Interviewer: A tryptophan sits among the strands of this site, with other aromatic side chains and several arginines and lysines around it. The target is a MORN repeat-containing protein from Cryobacterium, possibly just one domain of it, and the binder is a 69-residue minibinder.

The target sequence is MPQLNDDHRPGGEHTERYADGGIKATGHRVNGELEGYWEWFRKDGSKMRSGYFSHSVQVGEWITYNRSSEPHKTTQLKPPPATG

The starting binder is QSLKGLSEEEREKLQQEYYEDAQEFKYSLYSIMSKNASPGELEKVSKITEEAYQNFLQELKEDGFDFEQ

The two are predicted to dock like this:
Amino acid sequence: MPQLNDDHRPGGEHTERYADGGIKATGHRVNGELEGYWEWFRKDGSKMRSGYFSHSVQVGEWITYNRSSEPHKTTQLKPPPATG
Amino acid sequence: QSLKGLSEEEREKLQQEYYEDAQEFKYSLYSIMSKNASPGELEKVSKITEEAYQNFLQELKEDGFDFEQ
């Protein structure tokens, strides 16, 4: 039995799609939380935004892309606090 | 030309496009996160997605775009 919601098969690759089947977002989940590298795309297929999560919190380098899929802005977000 | 060198119409169009991107990112992230959240976690999901949205808007404001709340 999955540890999380069964419709999205937690702990693996996740792909969110627009109605036409194009990819809206893609990345991985661990224990139902977003982990690692994720990408978002616009309906026209251009890359919109990408970056990293740790325990569903934005961390590390985040990139916003213009409609030519070129990096427009890069932001560094704080890592999540360590817990003991 | 830089973003500040664009016509008012061109800047307004880009601003609207990026604003729509930020909204789509917020809603998509909420949809993704809420599907794996227990009922008790939905407030946390809402807070995280709102923060992600505000981060995105802040990035755009640094590029010279202006968004009202």
């Amino acid at each position: 039995m999955p540890q999380l919601n069964d419709d999205h098969r937690p702990g693996g690759e996740h792909t969110e799609r627009y109605a036409d089947g194009g990819i809206k977002a893609t990345g991985h989940r661990v224990n139902g939380e977003l982990e690692g590298y994720w990408e978002w795309f616009r309906k026209d297929g251009s890359k919109m935004r990408s970056g990293y999560f740790s325990h569903s919190v934005q961390v590390g380098e985040w990139i916003t892309y213009n409609r030519s899929s070129e990096p427009h802005k890069t932001t560094q977000l704080k890592p999540p606090p360590a817990t003991g | 030309q830089s973003l500040k060198g664009l016509s008012e119409e061109e800047r307004e169009k880009l601003q609207q496009e990026y604003y729509e991107d930020a909204q789509e990112f917020k809603y998509s992230l909420y949809s993704i996160m809420s599907k794996n959240a227990s009922p008790g976690e939905l407030e946390k999901v809402s807070k995280i997605t709102e923060e992600a949205y505000q981060n995105f808007l802040q990035e755009l404001k640094e590029d010279g775009f202006d968004f009202e709340q």

How do the two meet?

Designer: Every structure and binding effect here is computed, with none measured. The binder's first helix crosses that tryptophan, the target's Trp40, with Phe25, Ser28 and Leu29. Its second helix reaches the target's Arg49, Thr64 and Lys73.

Interviewer: How does replacing Glu59 to Thr and Glu62 to Tyr affect the favourability of binding?

Designer: It is predicted to stay about the same. Binder Glu59 forms a salt bridge with the target's Arg49, and Glu62 with Lys73. Thr59 only rests against target Thr75, and Tyr62 grazes Lys73. Binder Asn55 gains a hydrogen bond to target Gln58, which may compensate. The starting sequence remains the best design so far.

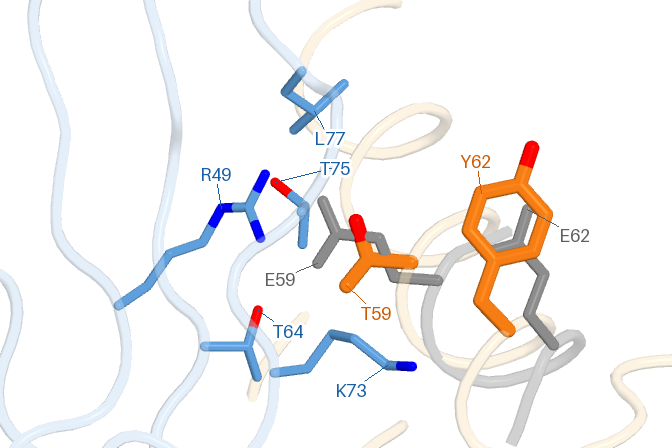
Binder Glu59 to Thr and Glu62 to Tyr near target Arg49, Lys73 and Thr75, with old side chains gray, new ones orange and target residues blue. Here and below, any dashes link polar atoms that lie close in one sampled model; the text follows the consensus of the predictions, so the two can differ.

Interviewer: Rate Ser2 to Asp, Lys35 to Pro and Lys61 to Glu as positive, negative or null for affinity.

Designer: Null, by the prediction, so none is kept. Binder positions 2 and 61 have no lasting contact before or after. Pro35 gives up the lysine's salt bridge to target Glu16, which suggests that pairing is dispensable.

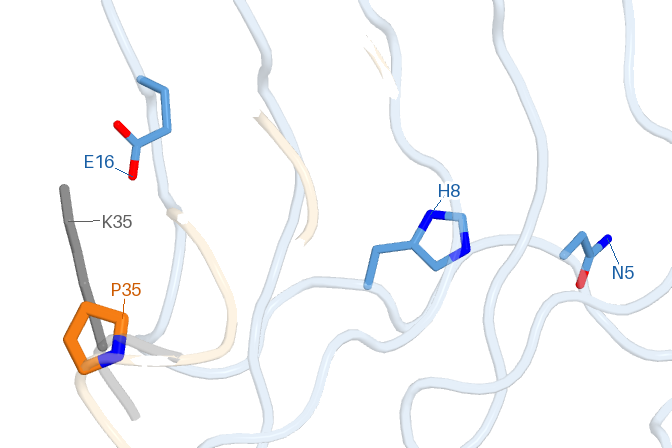
Binder Lys35 to Pro, with target Asn5, His8 and Glu16.

Interviewer: Would I regret ordering Glu17 to Arg, Tyr18 to Phe and Ile32 to Val?

Designer: Not really; predicted binding is about unchanged, and we stay with the start. Binder Arg17 trades a salt bridge with target Arg67 for a backbone hydrogen bond, despite the like charges. Phe18 lies against target Thr64 and His72 as the tyrosine does. Val32 loses the target's His14 but keeps Leu34 and Trp38 and reaches Trp40, so a smaller branched hydrocarbon seems to fit.

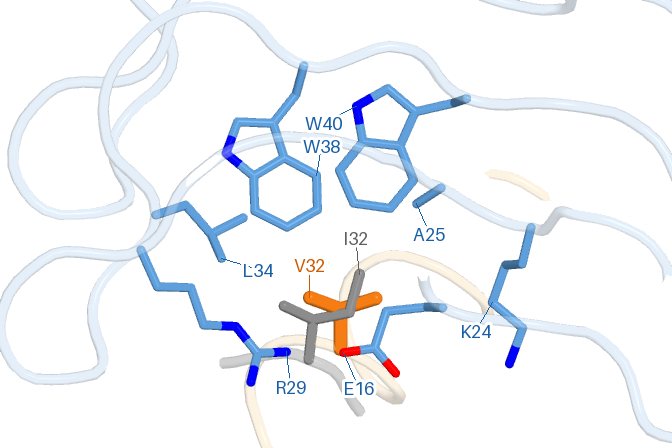
Binder Ile32 to Val among target Glu16, Leu34, Trp38 and Trp40.

Interviewer: Which way do Asp21 to Pro, Met33 to Phe and Lys35 to Leu shift affinity?

Designer: Downward in the prediction, so they are dropped. Binder Asp21 pairs with the target's Arg42 and Arg67. Proline loses that charge pairing and can also distort a helix. Phe33 settles against target Leu34, Phe53 and Ser56, while Leu35 exchanges the Glu16 bridge for contact with Arg29. I suspect position 21, though it is not changed alone.

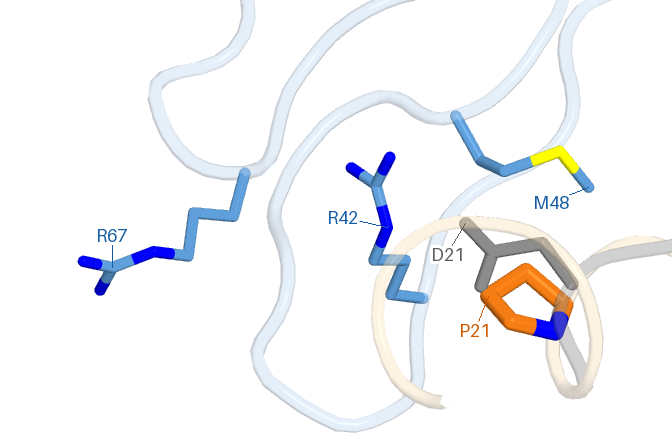
Binder Asp21 to Pro beside target Arg42, Met48 and Arg67.

Interviewer: Is binding gained or reduced with Leu29 to Val and Met33 to Asp?

Designer: Neither, as modelled, and the start stands. The shorter binder Val29 holds the target's Trp40 but lets go of Phe53. Where Met33 only skims the surface, Asp33 touches target Leu34 and hydrogen-bonds to Ser56. These changes may offset each other.

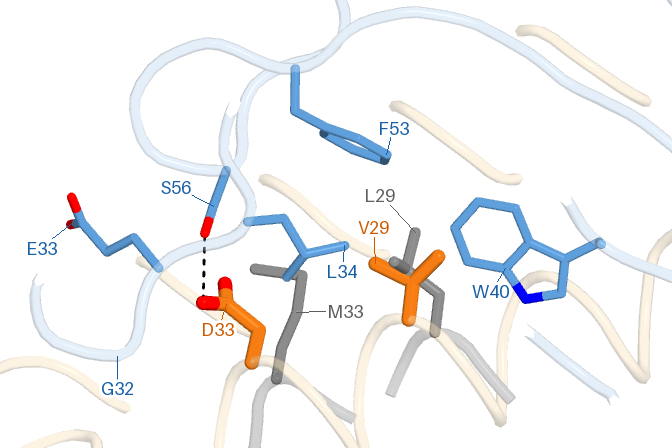
Binder Met33 to Asp and Leu29 to Val near target Leu34, Trp40, Phe53 and Ser56.

Interviewer: What happens to the favourability of binding with Glu17 to Ser and Ser31 to Ala?

Designer: It is computed to be much the same, so neither carries forward. Binder Ser17 loses the salt bridge to target Arg67, apparently at little cost. Position 31 hardly reaches target Glu16 with either side chain.

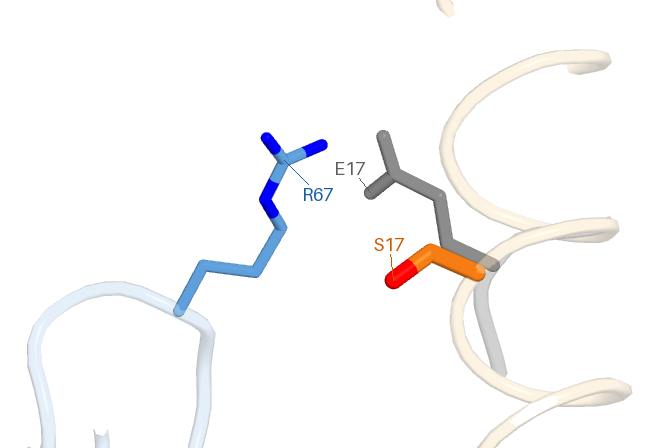
Binder Glu17 to Ser beside target Arg67.

Interviewer: How do you rate Leu29 to His with Asp63 to Ala?

Designer: Most likely null for predicted affinity, and both are set aside. Binder His29 keeps the target's Phe53 and loses Trp40, the reverse of valine. Ala63 still touches target Lys73, but without the aspartate's salt bridge or its hydrogen bond to His72. New contacts from binder Met33 and Asn55 may make up the difference.

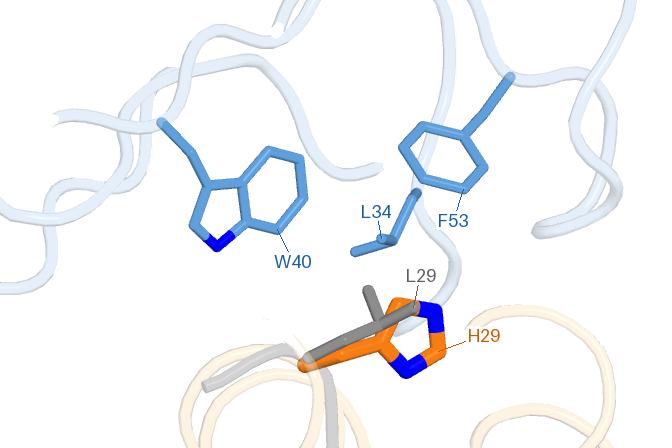
Binder Leu29 to His near target Leu34, Trp40 and Phe53.

Interviewer: Are Glu17 to Pro, Glu24 to Phe and Ile48 to Val an order I'd regret?

Designer: Probably; predicted binding gets worse, and we keep the start. Binder Pro17 loses the bridge to target Arg67, but so does the tolerated serine, so helix strain is a likelier concern. Phe24 replaces a salt bridge to target Lys24 with nonpolar contact against the target's Tyr18, Lys24 and Met48. Binder position 48 only brushes target Ser56 either way. No single replacement can be blamed.

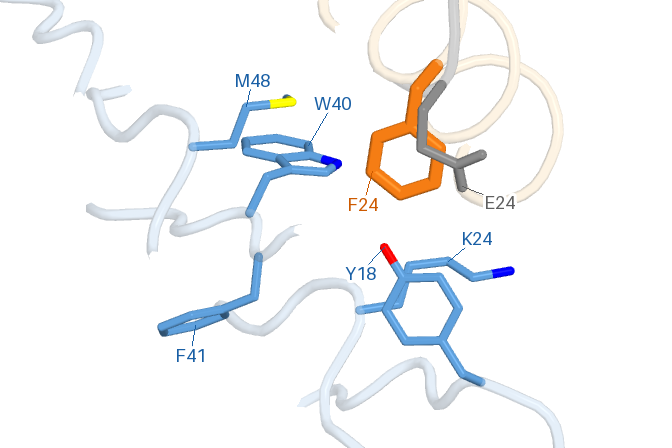
Binder Glu24 to Phe near target Tyr18, Lys24 and Met48.

Interviewer: Predict the direction for Tyr18 to His and Asn36 to Leu.

Designer: Neither direction; affinity is expected to hold, and they are not kept. Binder His18 loses the tyrosine's contact with target Thr64 and His72. In the binder's loop, Leu36 leans on target Arg29 and Gly32, which the asparagine scarcely reaches. A gain there may balance the loss at position 18.

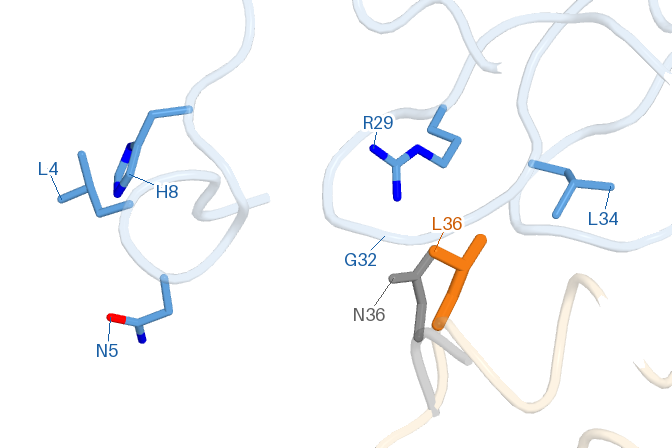
Binder Asn36 to Leu near target His8, Arg29 and Gly32.

Interviewer: Do Asp21 to Asn and Ile32 to Glu gain or reduce binding?

Designer: They are predicted to reduce it, so both go. Binder Asn21 hydrogen-bonds to target Arg42 but cannot form the aspartate's salt bridges. Glu32 finds a hydrogen bond to target His14 and a bridge to Arg29, yet abandons the hydrophobic Leu34 and Trp38 and puts its charge near the target's Glu16. Either replacement could account for the drop.

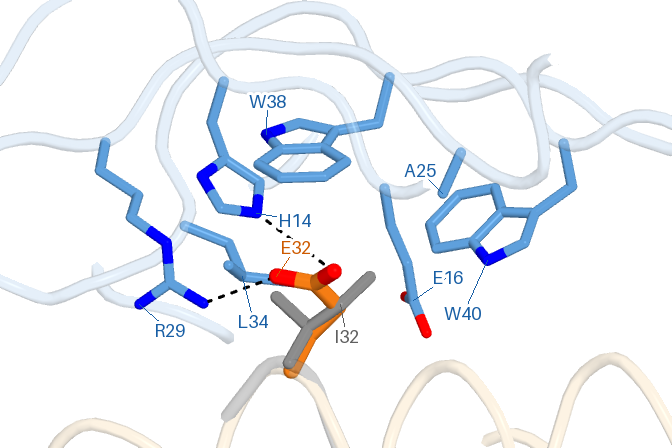
Binder Ile32 to Glu among target His14, Glu16, Arg29, Leu34 and Trp38.

Interviewer: How does the favourability of binding respond to Ser28 to Trp, Asn36 to Glu and Phe56 to Ser?

Designer: It goes down in the prediction, and the start stays. Binder Trp28 trades the serine's hydrogen bond with target Trp40 for one with Glu16 and spreads across Leu34, Trp38 and Trp40. Its binder neighbours Leu29 and Ile32 lose contacts, which suggests crowding. Glu36 gains a bridge to target Arg29, while Ser56 largely gives up the phenylalanine's hold on target Arg49 and Thr64, another possible cost.

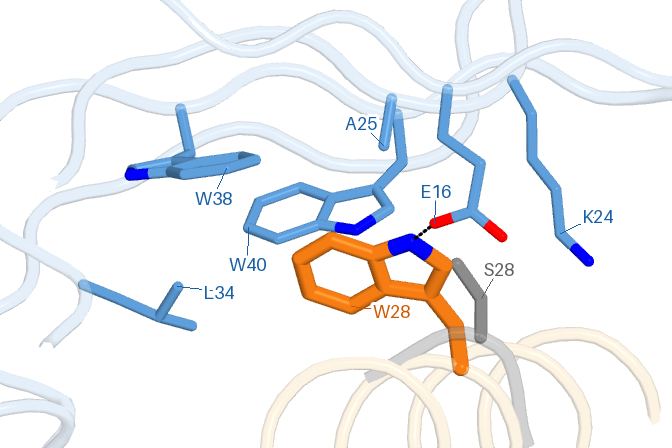
Binder Ser28 to Trp among target Glu16, Lys24, Trp38 and Trp40.

Interviewer: Are Leu3 to Val and Glu24 to Asp positive, negative or null?

Designer: Null for computed affinity, so nothing changes hands. Binder position 3 has no steady contact either way. The shorter Asp24 no longer bridges to target Lys24, and this design seems to manage without that pairing.

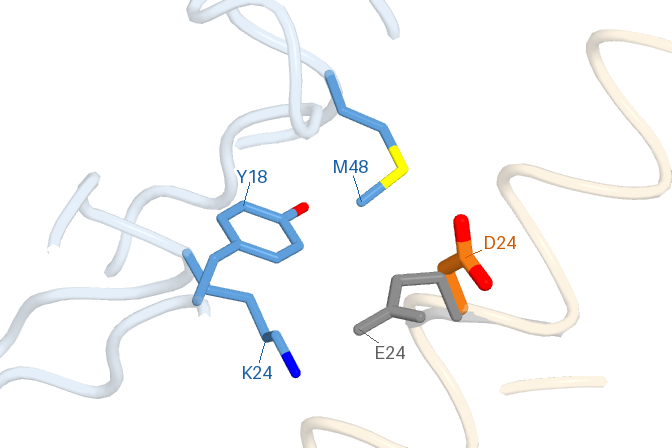
Binder Glu24 to Asp near target Tyr18, Lys24 and Met48.

Interviewer: Would I regret ordering Tyr18 to Phe, Leu29 to Ile and Met33 to Leu?

Designer: No, predicted binding improves, and this becomes the best design so far. Binder Phe18 keeps target Thr64 and His72 without needing the hydroxyl. Ile29 holds the target's Trp40 and releases Phe53, while Leu33 makes firmer contact with Leu34 and Ser56 than methionine does. Binder Phe25, Asn36 and Ile48 also gain contacts, though Ile32 and Glu59 lose some. A better hydrophobic fit is plausible, but the credit belongs to the set.

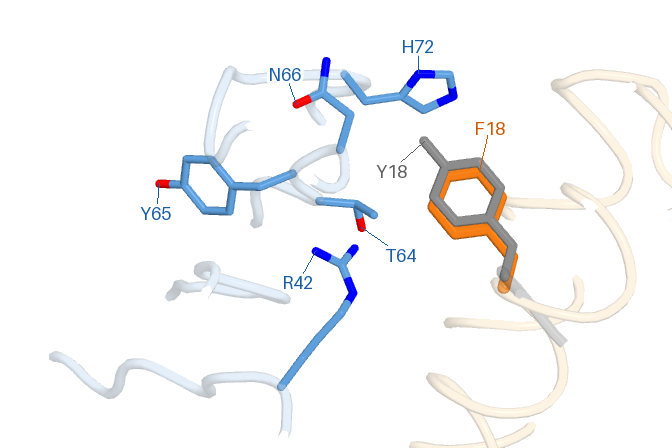
Binder Tyr18 to Phe near target Arg42, Thr64 and His72.

Interviewer: From that new design, which way do Leu3 to Trp and Glu59 to Ile move affinity?

Designer: Downward, as predicted, so they are left out. Binder position 3 now touches target His72 as either leucine or tryptophan. Ile59 contacts target Lys73 and Thr75 but loses the bridge to Arg49 and a hydrogen bond to Thr64. Those polar losses may matter, although the earlier Thr59 design also lacks the bridge and holds level.

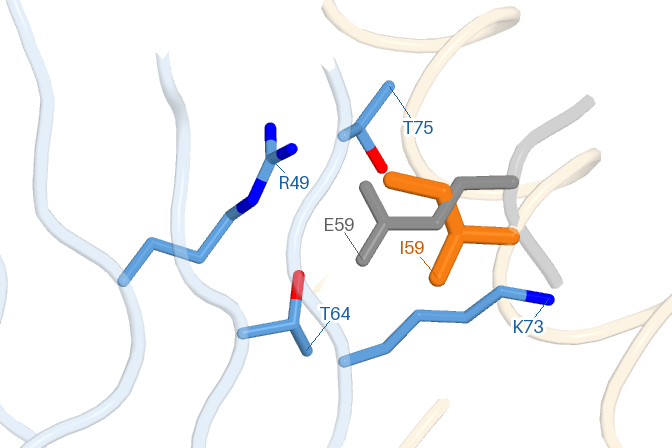
Binder Glu59 to Ile near target Arg49, Thr64, Lys73 and Thr75.

Interviewer: Is binding gained or reduced with Asp21 to Lys and Ile48 to Val?

Designer: Reduced, according to the prediction, and neither is kept. Binder Lys21 retains target Met48 but loses Arg42, bringing a positive charge to an already positive patch. Val48 loosens the contact with target Ser56. Charge reversal is my leading explanation, though Val48 also appears in an earlier weaker design.

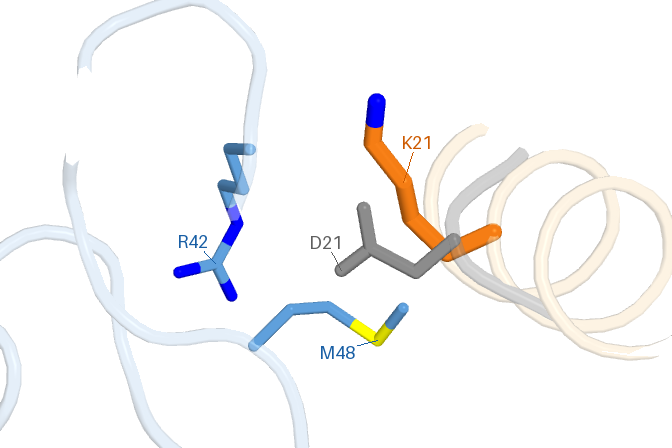
Binder Asp21 to Lys beside target Arg42 and Met48.

Interviewer: How is the favourability of binding affected by Phe56 to Met and Lys61 to Glu?

Designer: It is predicted to go up, making this the best design so far. Binder Met56 stays against target Arg49 but leaves Thr64, and Glu59 regains contact with target Thr75. Position 61 has no steady contact either way, and Glu61 appears in an earlier unchanged design. The flexible methionine may sit more comfortably, but the contacts don't clearly explain the gain.

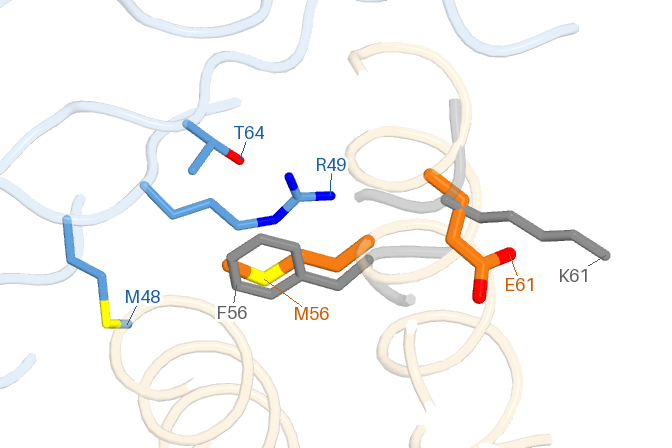
Binder Phe56 to Met and Lys61 to Glu, with target Met48, Arg49 and Thr64.

Interviewer: Building on that, how do you rate Gly5 to Asn, Tyr19 to Ala and Glu43 to Ile?

Designer: Null for predicted affinity, and they are not carried forward. These binder positions, in a loop, the first helix and the second respectively, make no lasting target contact before or after.

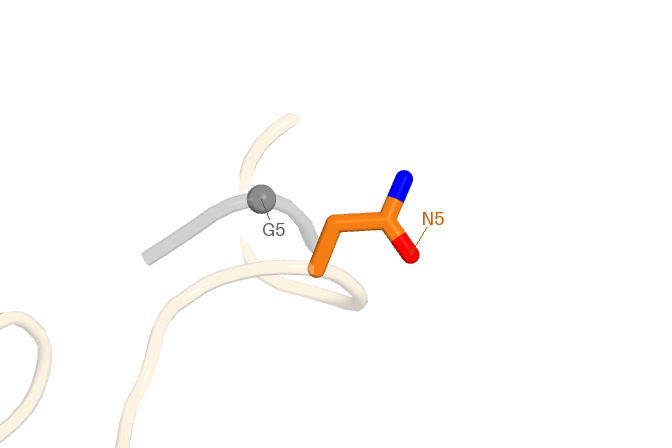
Binder Gly5 to Asn, with no target residue close enough to draw.

Interviewer: Would I regret ordering Glu24 to Asp, Leu60 to Phe and Phe65 to Leu?

Designer: Probably; modelled binding worsens, so they are dropped. Binder Asp24 again loses target Lys24, a loss tolerated earlier. Phe60 gives up most of the leucine's contact with target Thr64, Leu65 loses a faint touch on His72, and binder Phe18 also slips off Thr64. Disturbed packing around that threonine is a reasonable guess.

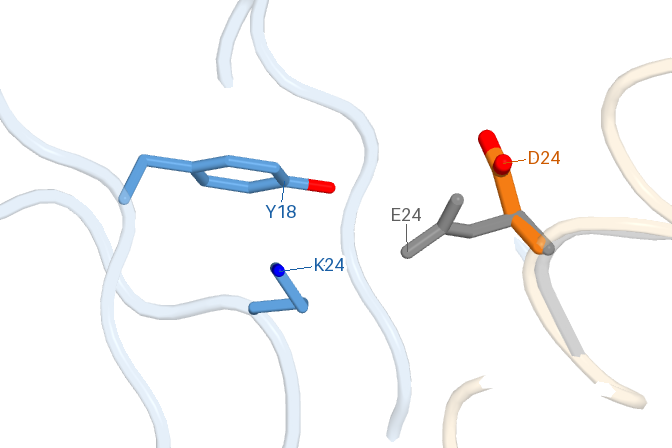
Binder Glu24 to Asp near target Tyr18 and Lys24.

Interviewer: Which design comes out best overall?

Designer: The one carrying Tyr18 to Phe, Leu29 to Ile, Met33 to Leu, Phe56 to Met and Lys61 to Glu. It is predicted to bind better than the start, with a confidently modelled interface.

Its sequence is QSLKGLSEEEREKLQQEFYEDAQEFKYSIYSILSKNASPGELEKVSKITEEAYQNMLQELEEDGFDFEQ

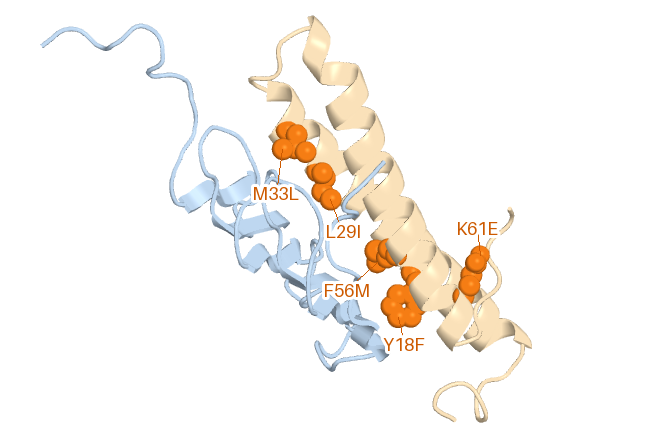
The final complex, with the target pale blue, the binder pale orange and side chains that differ from the start as orange spheres.

Interviewer: What does this target want from a binder?

Designer: The predictions favor a hydrophobic helix face across the target's Trp38, Trp40 and Leu34, with medium-sized nonpolar side chains at binder positions 29, 32 and 33 and a small serine at 28. Binder Phe25 lies against target Trp40, Arg49 and Trp62, though it is never replaced. Binder Phe18 and Leu60 cover target Thr64, while Met56 and Glu59 meet Arg49.

They also favor aspartate at binder position 21, facing target Arg42 and Arg67, since every design replacing it is predicted to be weaker. The salt bridges from binder positions 17, 24, 35, 62 and 63 look more negotiable. With the caution that replacements come in groups, the predictions argue against proline within the first helix at 17 or 21, a bulky ring at 28 or 60, a negative charge at 32 and a tiny side chain at 56.